# Tuning a nanobody against Pseudomonas FliT

The target is FliT, a flagellar protein from Pseudomonas. The starting nanobody sits on a helical surface where hydrophobic side chains lie among charged ones.

Target sequence: MATIVVRINQLRGQLEQALVEQDWEAIGRLDLDCRLAVDVAMQEAPGGETELTFALQNLLKTYKALIAATTAERSAIAVELTQAQRADKAAKVYQLFG

Starting nanobody: QVQLVESGGGLVQPGGSLRLSCAASGRYFFVYAINWVRQPPGKGLEWVSGINVFGDSTVYADSVEGRFTIIRDNDKKMVYLQMTSLKTEDTAVYYCAKDLPFLPPFSGYFDSEGQGTQVTVSS

A model of the two together, with the target as the first chain:
């Protein structure tokens, strides 16, 4: 439990840095890593984990900034990357849980 | 974990309106995108609409776009499907289903846990 909270917070910081640098390739990889870490956290039957809730809420704030940044760029590359990430994540999740 | 309970279905005439409700329980509702799916009589599941974790991005099946509106209230842990201009082909059991954590709606995986709510559109 504490280990997954640390990982989620580390991934959030890396996402924030990648957003500042506009490193869309890193954002794509980190997005997948974040999703997997959150899925692990949900499966570990968290009972009243205040630290996990705080970490998840902070991660979502970063995601809101990410979505706002990609919308503000209004580029075909940014939209295409987001769509590819959604398709790729769905396929990888099926492989992990299928 | 997060559990979802559907309500608000009923019998309406073609052209009528209904609002379906999806009530969530559990602490981590806020990490899931939510979809509405439906099962028409004698058919498989059909995706209807989805809404992201923030409630600010929505998607609709072509067959319902312009007639249905999905709405999310994270403070109340509620998702709604406002249906208007209902047609007989909208007759189905409607389910709300959570997607995988943090994914946008319509990831291709639907985990429906409720009994659904029956919508019947008939003259």
């Amino acid at each position: 439990m504490a280990t997954i909270v640390v990982r989620i917070n580390q991934l959030r910081g890396q996402l924030e840095q990648a957003l500042v640098e506009q490193d869309w390739e890193a954002i794509g990889r980190l997005d997948l890593d974040c999703r997997l870490a959150v899925d692990v956290a949900m499966q570990e039957a968290p009972g009243g984990e205040t630290e996990l809730t705080f970490a998840l809420q902070n991660l979502l704030k970063t995601y809101k900034a990410l979505i706002a940044a990609t919308t503000a760029e209004r580029s075909a590359i940014a939209v295409e990357l987001t769509q590819a990430q959604r398709a790729d994540k769905a396929a990888k999740v099926y492989q992990l849980f299928g | 974990q997060v559990q979802l309970v559907e309500s608000g279905g009923g019998l309406v005439q073609p052209g009528g309106s209904l609002r379906l409700s999806c009530a969530a329980s559990g602490r981590y509702f806020f990490v899931y995108a939510i979809n509405w799916v439906r099962q028409p009589p004698g058919k498989g599941l059909e995706w209807v609409s989805g809404i992201n974790v923030f409630g600010d991005s929505t998607v609709y099946a072509d067959s319902v776009e312009g007639r249905f509106t999905i709405i999310r209230d994270n403070d109340k842990k509620m998702v709604y499907l406002q249906m208007t201009s209902l047609k007989t082909e909208d007759t189905a059991v409607y389910y709300c289903a959570k997607d995988l954590p943090f994914l946008p709606p319509f990831s291709g995986y639907f985990d429906s846990e409720g009994q659904g709510t029956q919508v019947t559109v008939s003259s």

The binder's Y28, F30, F54 and F102 cover a patch that includes FliT's V38, M42, L56, L60 and Y63. Numbering runs sequentially along each chain, without an antibody scheme. All structures and binding outcomes here are computed, and none comes from an experiment. Each candidate mutates the running best and is compared with it.

## F54M/P104W/Y109V

What does F54M/P104W/Y109V do? It is predicted to impair binding. Methionine replaces a ring lying against FliT's L60, Y63 and K64, while the other positions had no stable contacts. Lost packing may matter, but the candidate cannot be placed reliably.

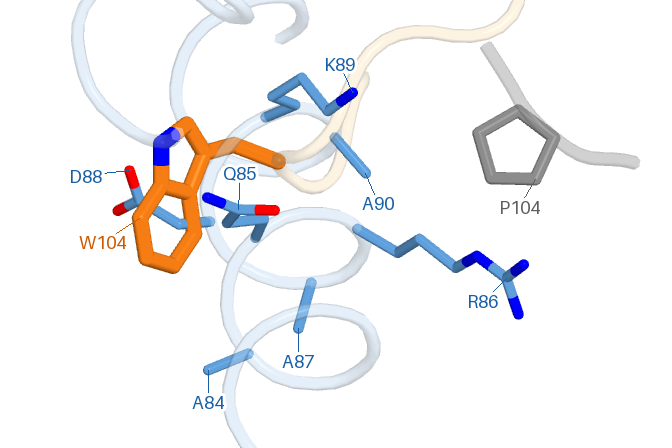
P104W overlaid on the earlier pose near FliT's Q85 and K89, with the old side chain gray, the new orange and target residues blue. Dashes in these pictures mark polar contacts in a single prediction; the description keeps to bonds found in a majority of the models.

## F54L/F102Y/Y109F

How does F54L/F102Y/Y109F fare? Predicted binding weakens, and the pose is uncertain. The binder's F102 nestled among FliT's V38, L59, L60 and Y63, where a hydroxyl could be costly to bury, though the binder also loses its F54 ring.

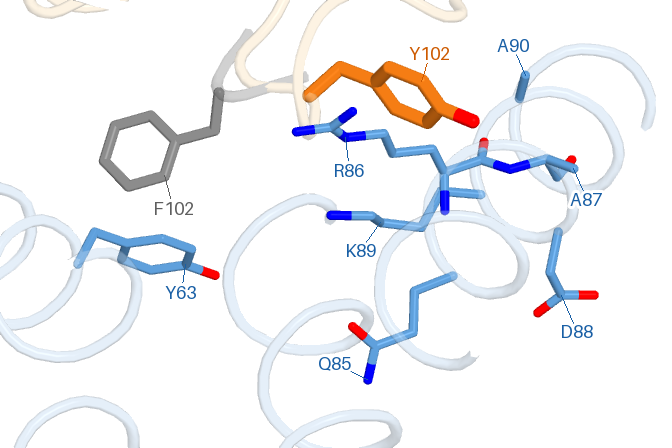
F102Y on the earlier pose, with FliT's Y63, Q85 and K89.

## Y28D/Y32Q/S107K

What about Y28D/Y32Q/S107K? These mutations are expected to impair binding. No dependable pose emerges, but a short, charged aspartate seems a poor substitute for the ring covering FliT's M42, L52, T53 and L56.

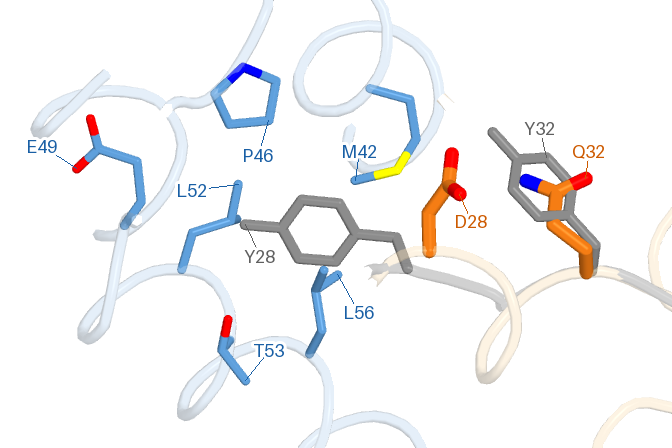
Y28D and Y32Q on the earlier pose, beside FliT's M42, L52 and L56.

## V31E/F54Q/L103Q

What follows from V31E/F54Q/L103Q? Modelled binding declines, with no clear placement. Three hydrophobic side chains, near FliT's M42, L60 and R35 respectively, turn polar, which probably suits the greasy patch less well.

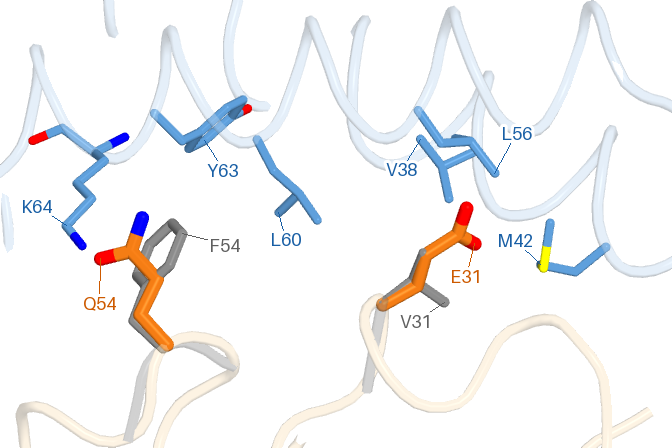
F54Q and V31E on the earlier pose, facing FliT's M42, L56, L60 and Y63.

## Y32T

Does Y32T alone matter? It is predicted to impair binding. The tyrosine only grazed FliT's M42 and the new pose is unresolved, so contacts do not explain the loss.

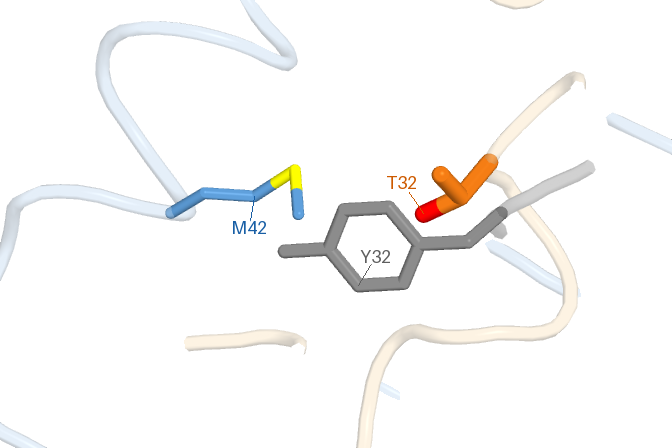
Y32T beside FliT's M42.

## Y28D/F30Y/G108W

How does Y28D/F30Y/G108W compare? Computed binding worsens. Aspartate again replaces the binder's Y28, a hydroxyl joins the ring that met FliT's L56, Q57 and L60, and a glycine becomes bulky. Without a trustworthy pose, any could be responsible.

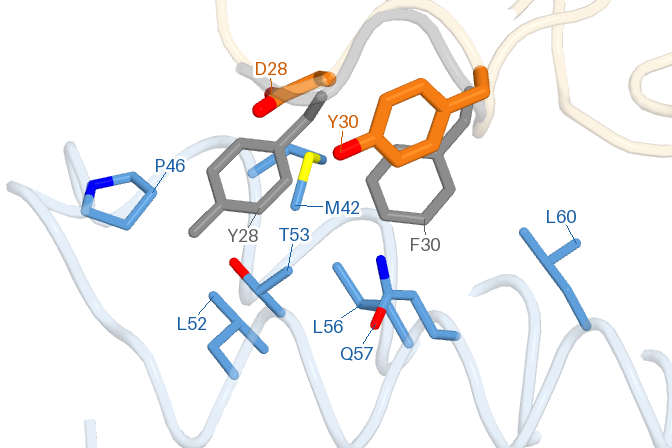
Y28D and F30Y on the earlier pose, near FliT's M42, L56 and L60.

## Y28K/G108D

What happens with Y28K/G108D? Binding is predicted to suffer, and the geometry is unsettled. The glycine had no lasting contact, so the likelier cause is trading a ring for a charge beside FliT's M42, L52 and L56.

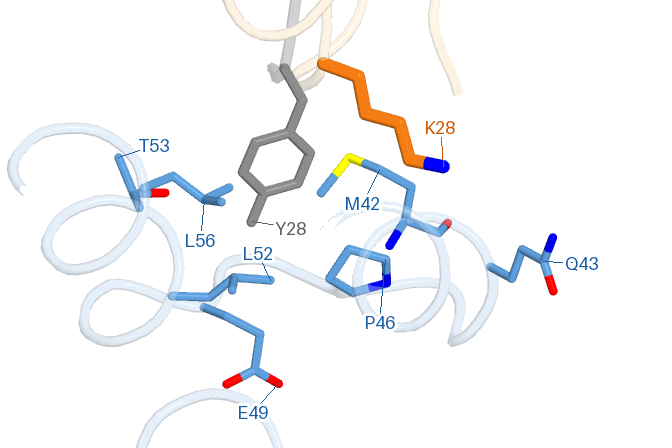
Y28K on the earlier pose, among FliT's M42, E49, L52 and L56.

## F54L/L100I

Where does F54L/L100I lead? To weaker predicted binding, without a reliable pose. Both mutations keep hydrophobic character, suggesting that shape matters too, perhaps that of the flat ring against FliT's L60, Y63 and K64.

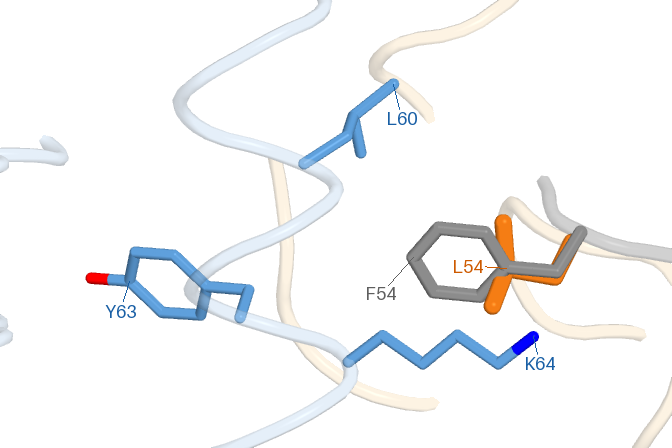
F54L next to FliT's L60, Y63 and K64.

## F30H/F54L/L100T

And F30H/F54L/L100T? This candidate is expected to impair binding. Its placement is doubtful, but replacing both phenylalanines around FliT's L60 plausibly thins the hydrophobic cover. The starting nanobody remains the running best.

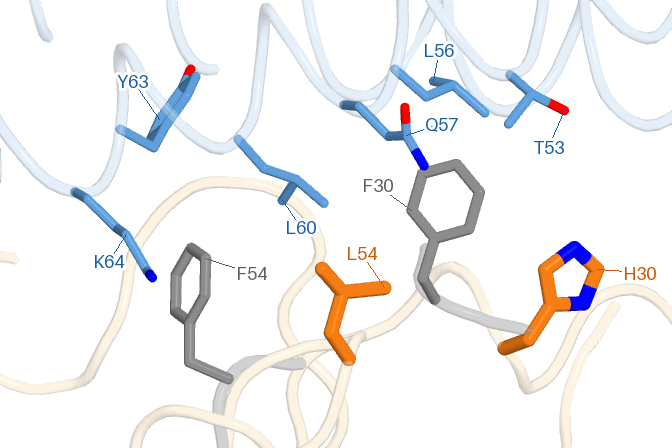
F30H and F54L around FliT's L56, L60 and Y63.

## R27H/Y109D

What does R27H/Y109D do? It is predicted to improve binding. The arginine only skimmed FliT's G48, E49 and T53, whereas histidine rests on the target's G47 and G48 and hydrogen-bonds to the G48 backbone. Glycines leave their backbone accessible, which may suit a compact polar ring.

Next door, the binder's Y28 gains packing on FliT's G47 and hydrogen bonds to the backbone and side chain of its E49. Binder position 109 has no stable contact before or after, so the contacts point toward histidine, though neither mutation is tested alone. Both carry forward.

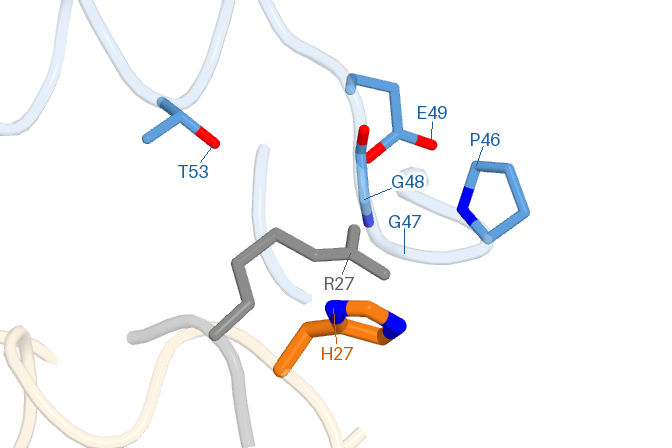
R27H beside FliT's G47, G48, E49 and T53.

## Y28F/P105G

How does Y28F/P105G fare? Predicted binding falls sharply, leaving no credible pose. Phenylalanine lacks the hydroxyl for bonding to FliT's E49, and glycine may loosen the binder's long third loop.

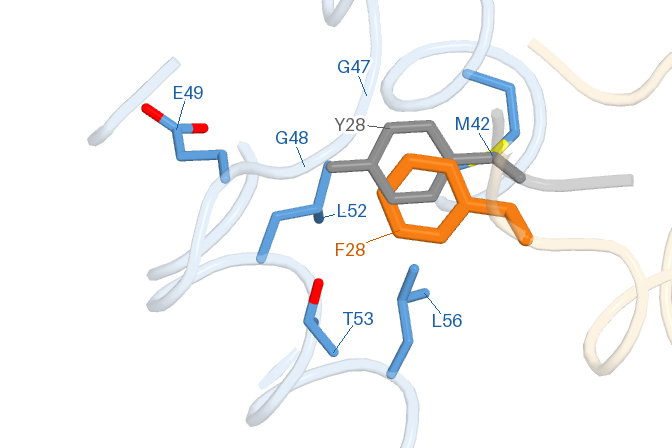
Y28F among FliT's M42, G47, E49 and L56.

## Y28F

What about Y28F by itself? It is predicted to impair binding greatly. Although the new pose is uncertain, the ring remains and only the hydroxyl goes. That suggests the hydrogen bonds to FliT's E49 are an important anchor.

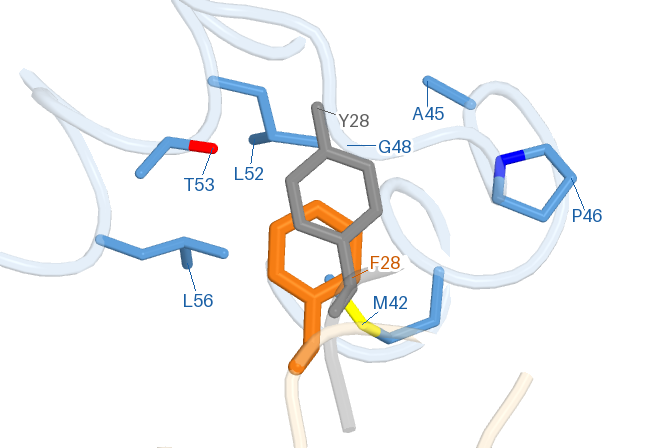
Y28F near FliT's M42, A45, L52 and L56.

## F30P/V31I/Y32G

What comes of F30P/V31I/Y32G? Modelled binding drops steeply, with no settled placement. In the running best, these residues together cover FliT's M42, L56, Q57 and L60. Proline and glycine remove two rings and may also reshape the binder's loop.

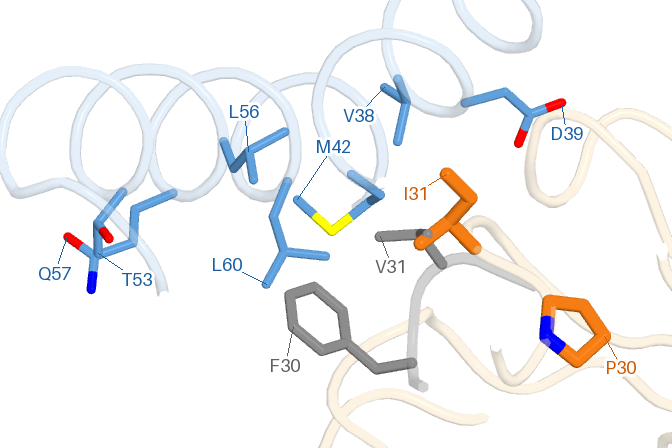
V31I and F30P facing FliT's M42, L56, Q57 and L60.

## L100G/F102R/L103F

How does L100G/F102R/L103F compare? It is expected to impair binding. Binder position 102 gives up FliT's V38, L59, L60 and Y63 and lies against the target's R35, bringing two positive charges together. The binder's F103 only brushes the arginine that leucine packed against, and G100 loses a faint contact with FliT's D39. Repulsion and lost packing probably both contribute.

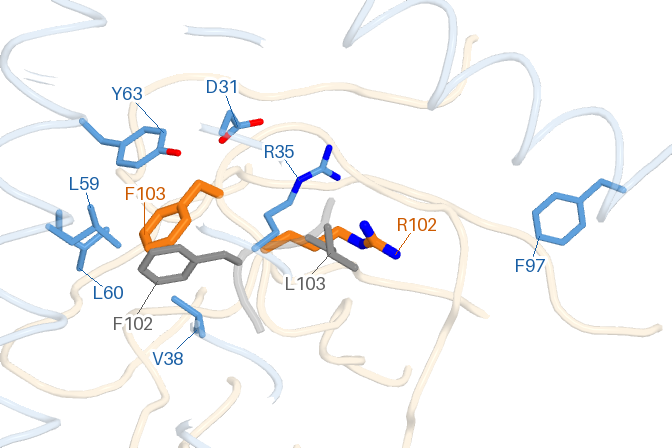
F102R and L103F near FliT's D31, R35, V38 and Y63.

## F30S/F102N

What happens with F30S/F102N? A large loss of binding is predicted. The candidate has no dependable pose, but small polar side chains are unlikely to replace the rings' packing on FliT's V38, L56, L60 and Y63.

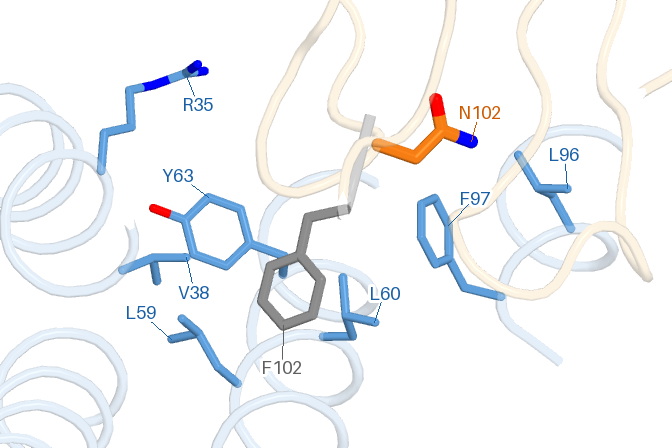
F102N among FliT's V38, L59, L60 and Y63.

## G50F/D56H/P104Q

Where does G50F/D56H/P104Q lead? It is predicted to improve binding. Direct contacts explain little: the binder's F50 has no steady partner, H56 grazes FliT's K64 as aspartate did, and Q104 brushes FliT's D31 as well as the R35 that proline reached.

The pose shifts, however. The binder's H27 now hydrogen-bonds to FliT's T53 instead of G48, its Y28 trades the target's T53 for A45, and its L100 takes over from P101 against FliT's V38. The gain may come from this reseating. All three mutations carry forward.

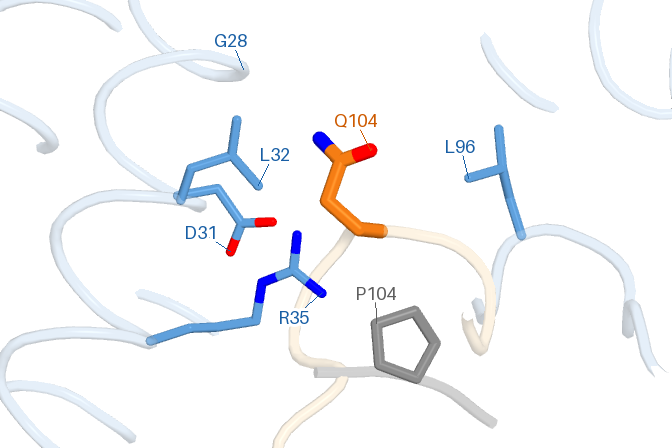
P104Q near FliT's D31 and R35, with the old binder laid onto the new pose.

## P101S

Does P101S make a difference? Computed binding improves. Proline lightly touched FliT's D31 and serine lightly touches its R35, while the binder's F54 regains packing on the target's Y63. Releasing proline's backbone constraint may let the interface settle. Serine joins the running best.

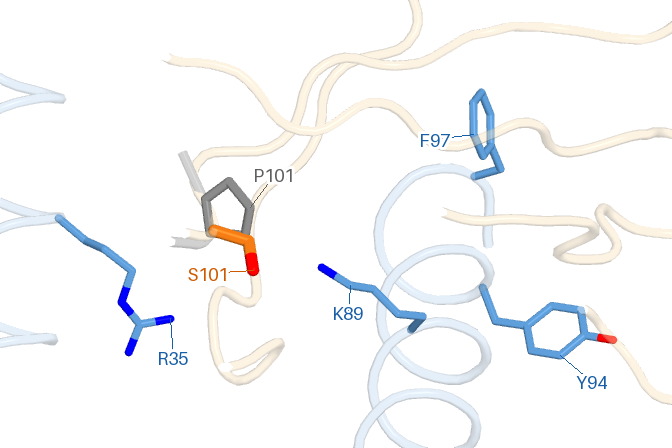
P101S with FliT's R35, K89, Y94 and F97.

## F50G/Q104Y/D109Y

What does F50G/Q104Y/D109Y do? It is predicted to improve binding. Where glutamine only skimmed FliT's D31, R35 and Q85, the binder's Y104 lies against the target's L81 and Q85. The restored Y109 meets FliT's K92, where aspartate had no stable contact, while returning to glycine gives up F50's contact with the target's K89.

Tyrosine rings can rest on leucine and on the carbon stretches of glutamine and lysine, which may explain the gain, though no mutation is isolated. All three are kept.

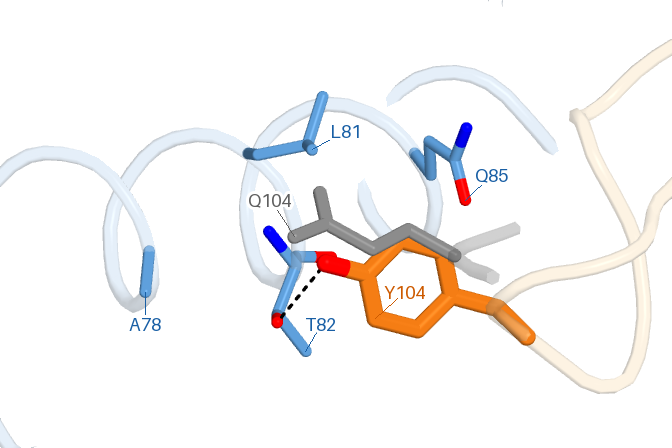
Q104Y beside FliT's L81 and Q85, with the old binder laid onto the new pose.

## The resulting nanobody

This last candidate is the best overall, with far better predicted binding than the start. Because binder positions 50 and 109 revert, its net mutations are R27H/D56H/P101S/P104Y. Its interface is modelled with confidence.

Final sequence: QVQLVESGGGLVQPGGSLRLSCAASGHYFFVYAINWVRQPPGKGLEWVSGINVFGHSTVYADSVEGRFTIIRDNDKKMVYLQMTSLKTEDTAVYYCAKDLSFLYPFSGYFDSEGQGTQVTVSS

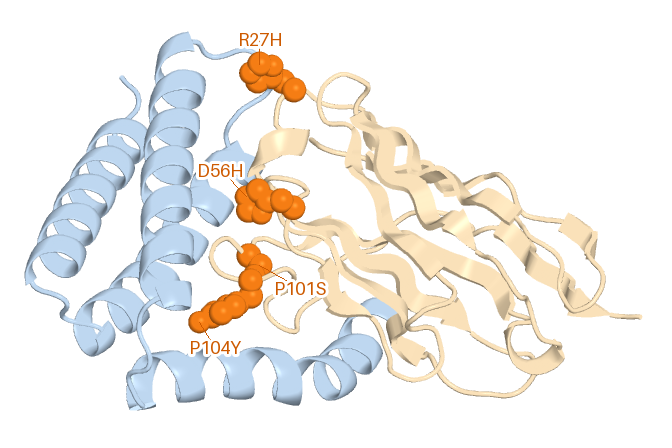
The final complex, with FliT pale blue, the nanobody pale orange and side chains that differ from the start as orange spheres.

## What FliT wants from a binder

The predictions favor a hydrophobic, aromatic core with a hydrogen-bonded edge. The clearest preference is tyrosine at binder position 28, whose ring covers FliT's M42, L52 and L56 while it bonds to the target's E49. Histidine at binder position 27 complements it at FliT's G48 and T53.

Phenylalanines at binder positions 30, 54 and 102 surround FliT's L60, supported by the binder's V31, L100 and L103, although the evidence for these comes from combined mutations. Single mutations favor tyrosine over threonine at binder position 32 and serine over proline at 101. The binder's Y104, F106, Y109 and F110, with framework residues L45 and W47, extend the packing along FliT's helical stretch from L81 to F97.

The predictions argue against removing the binder's Y28 hydroxyl, swapping its core rings for small or charged side chains, and placing a positive charge beside FliT's R35.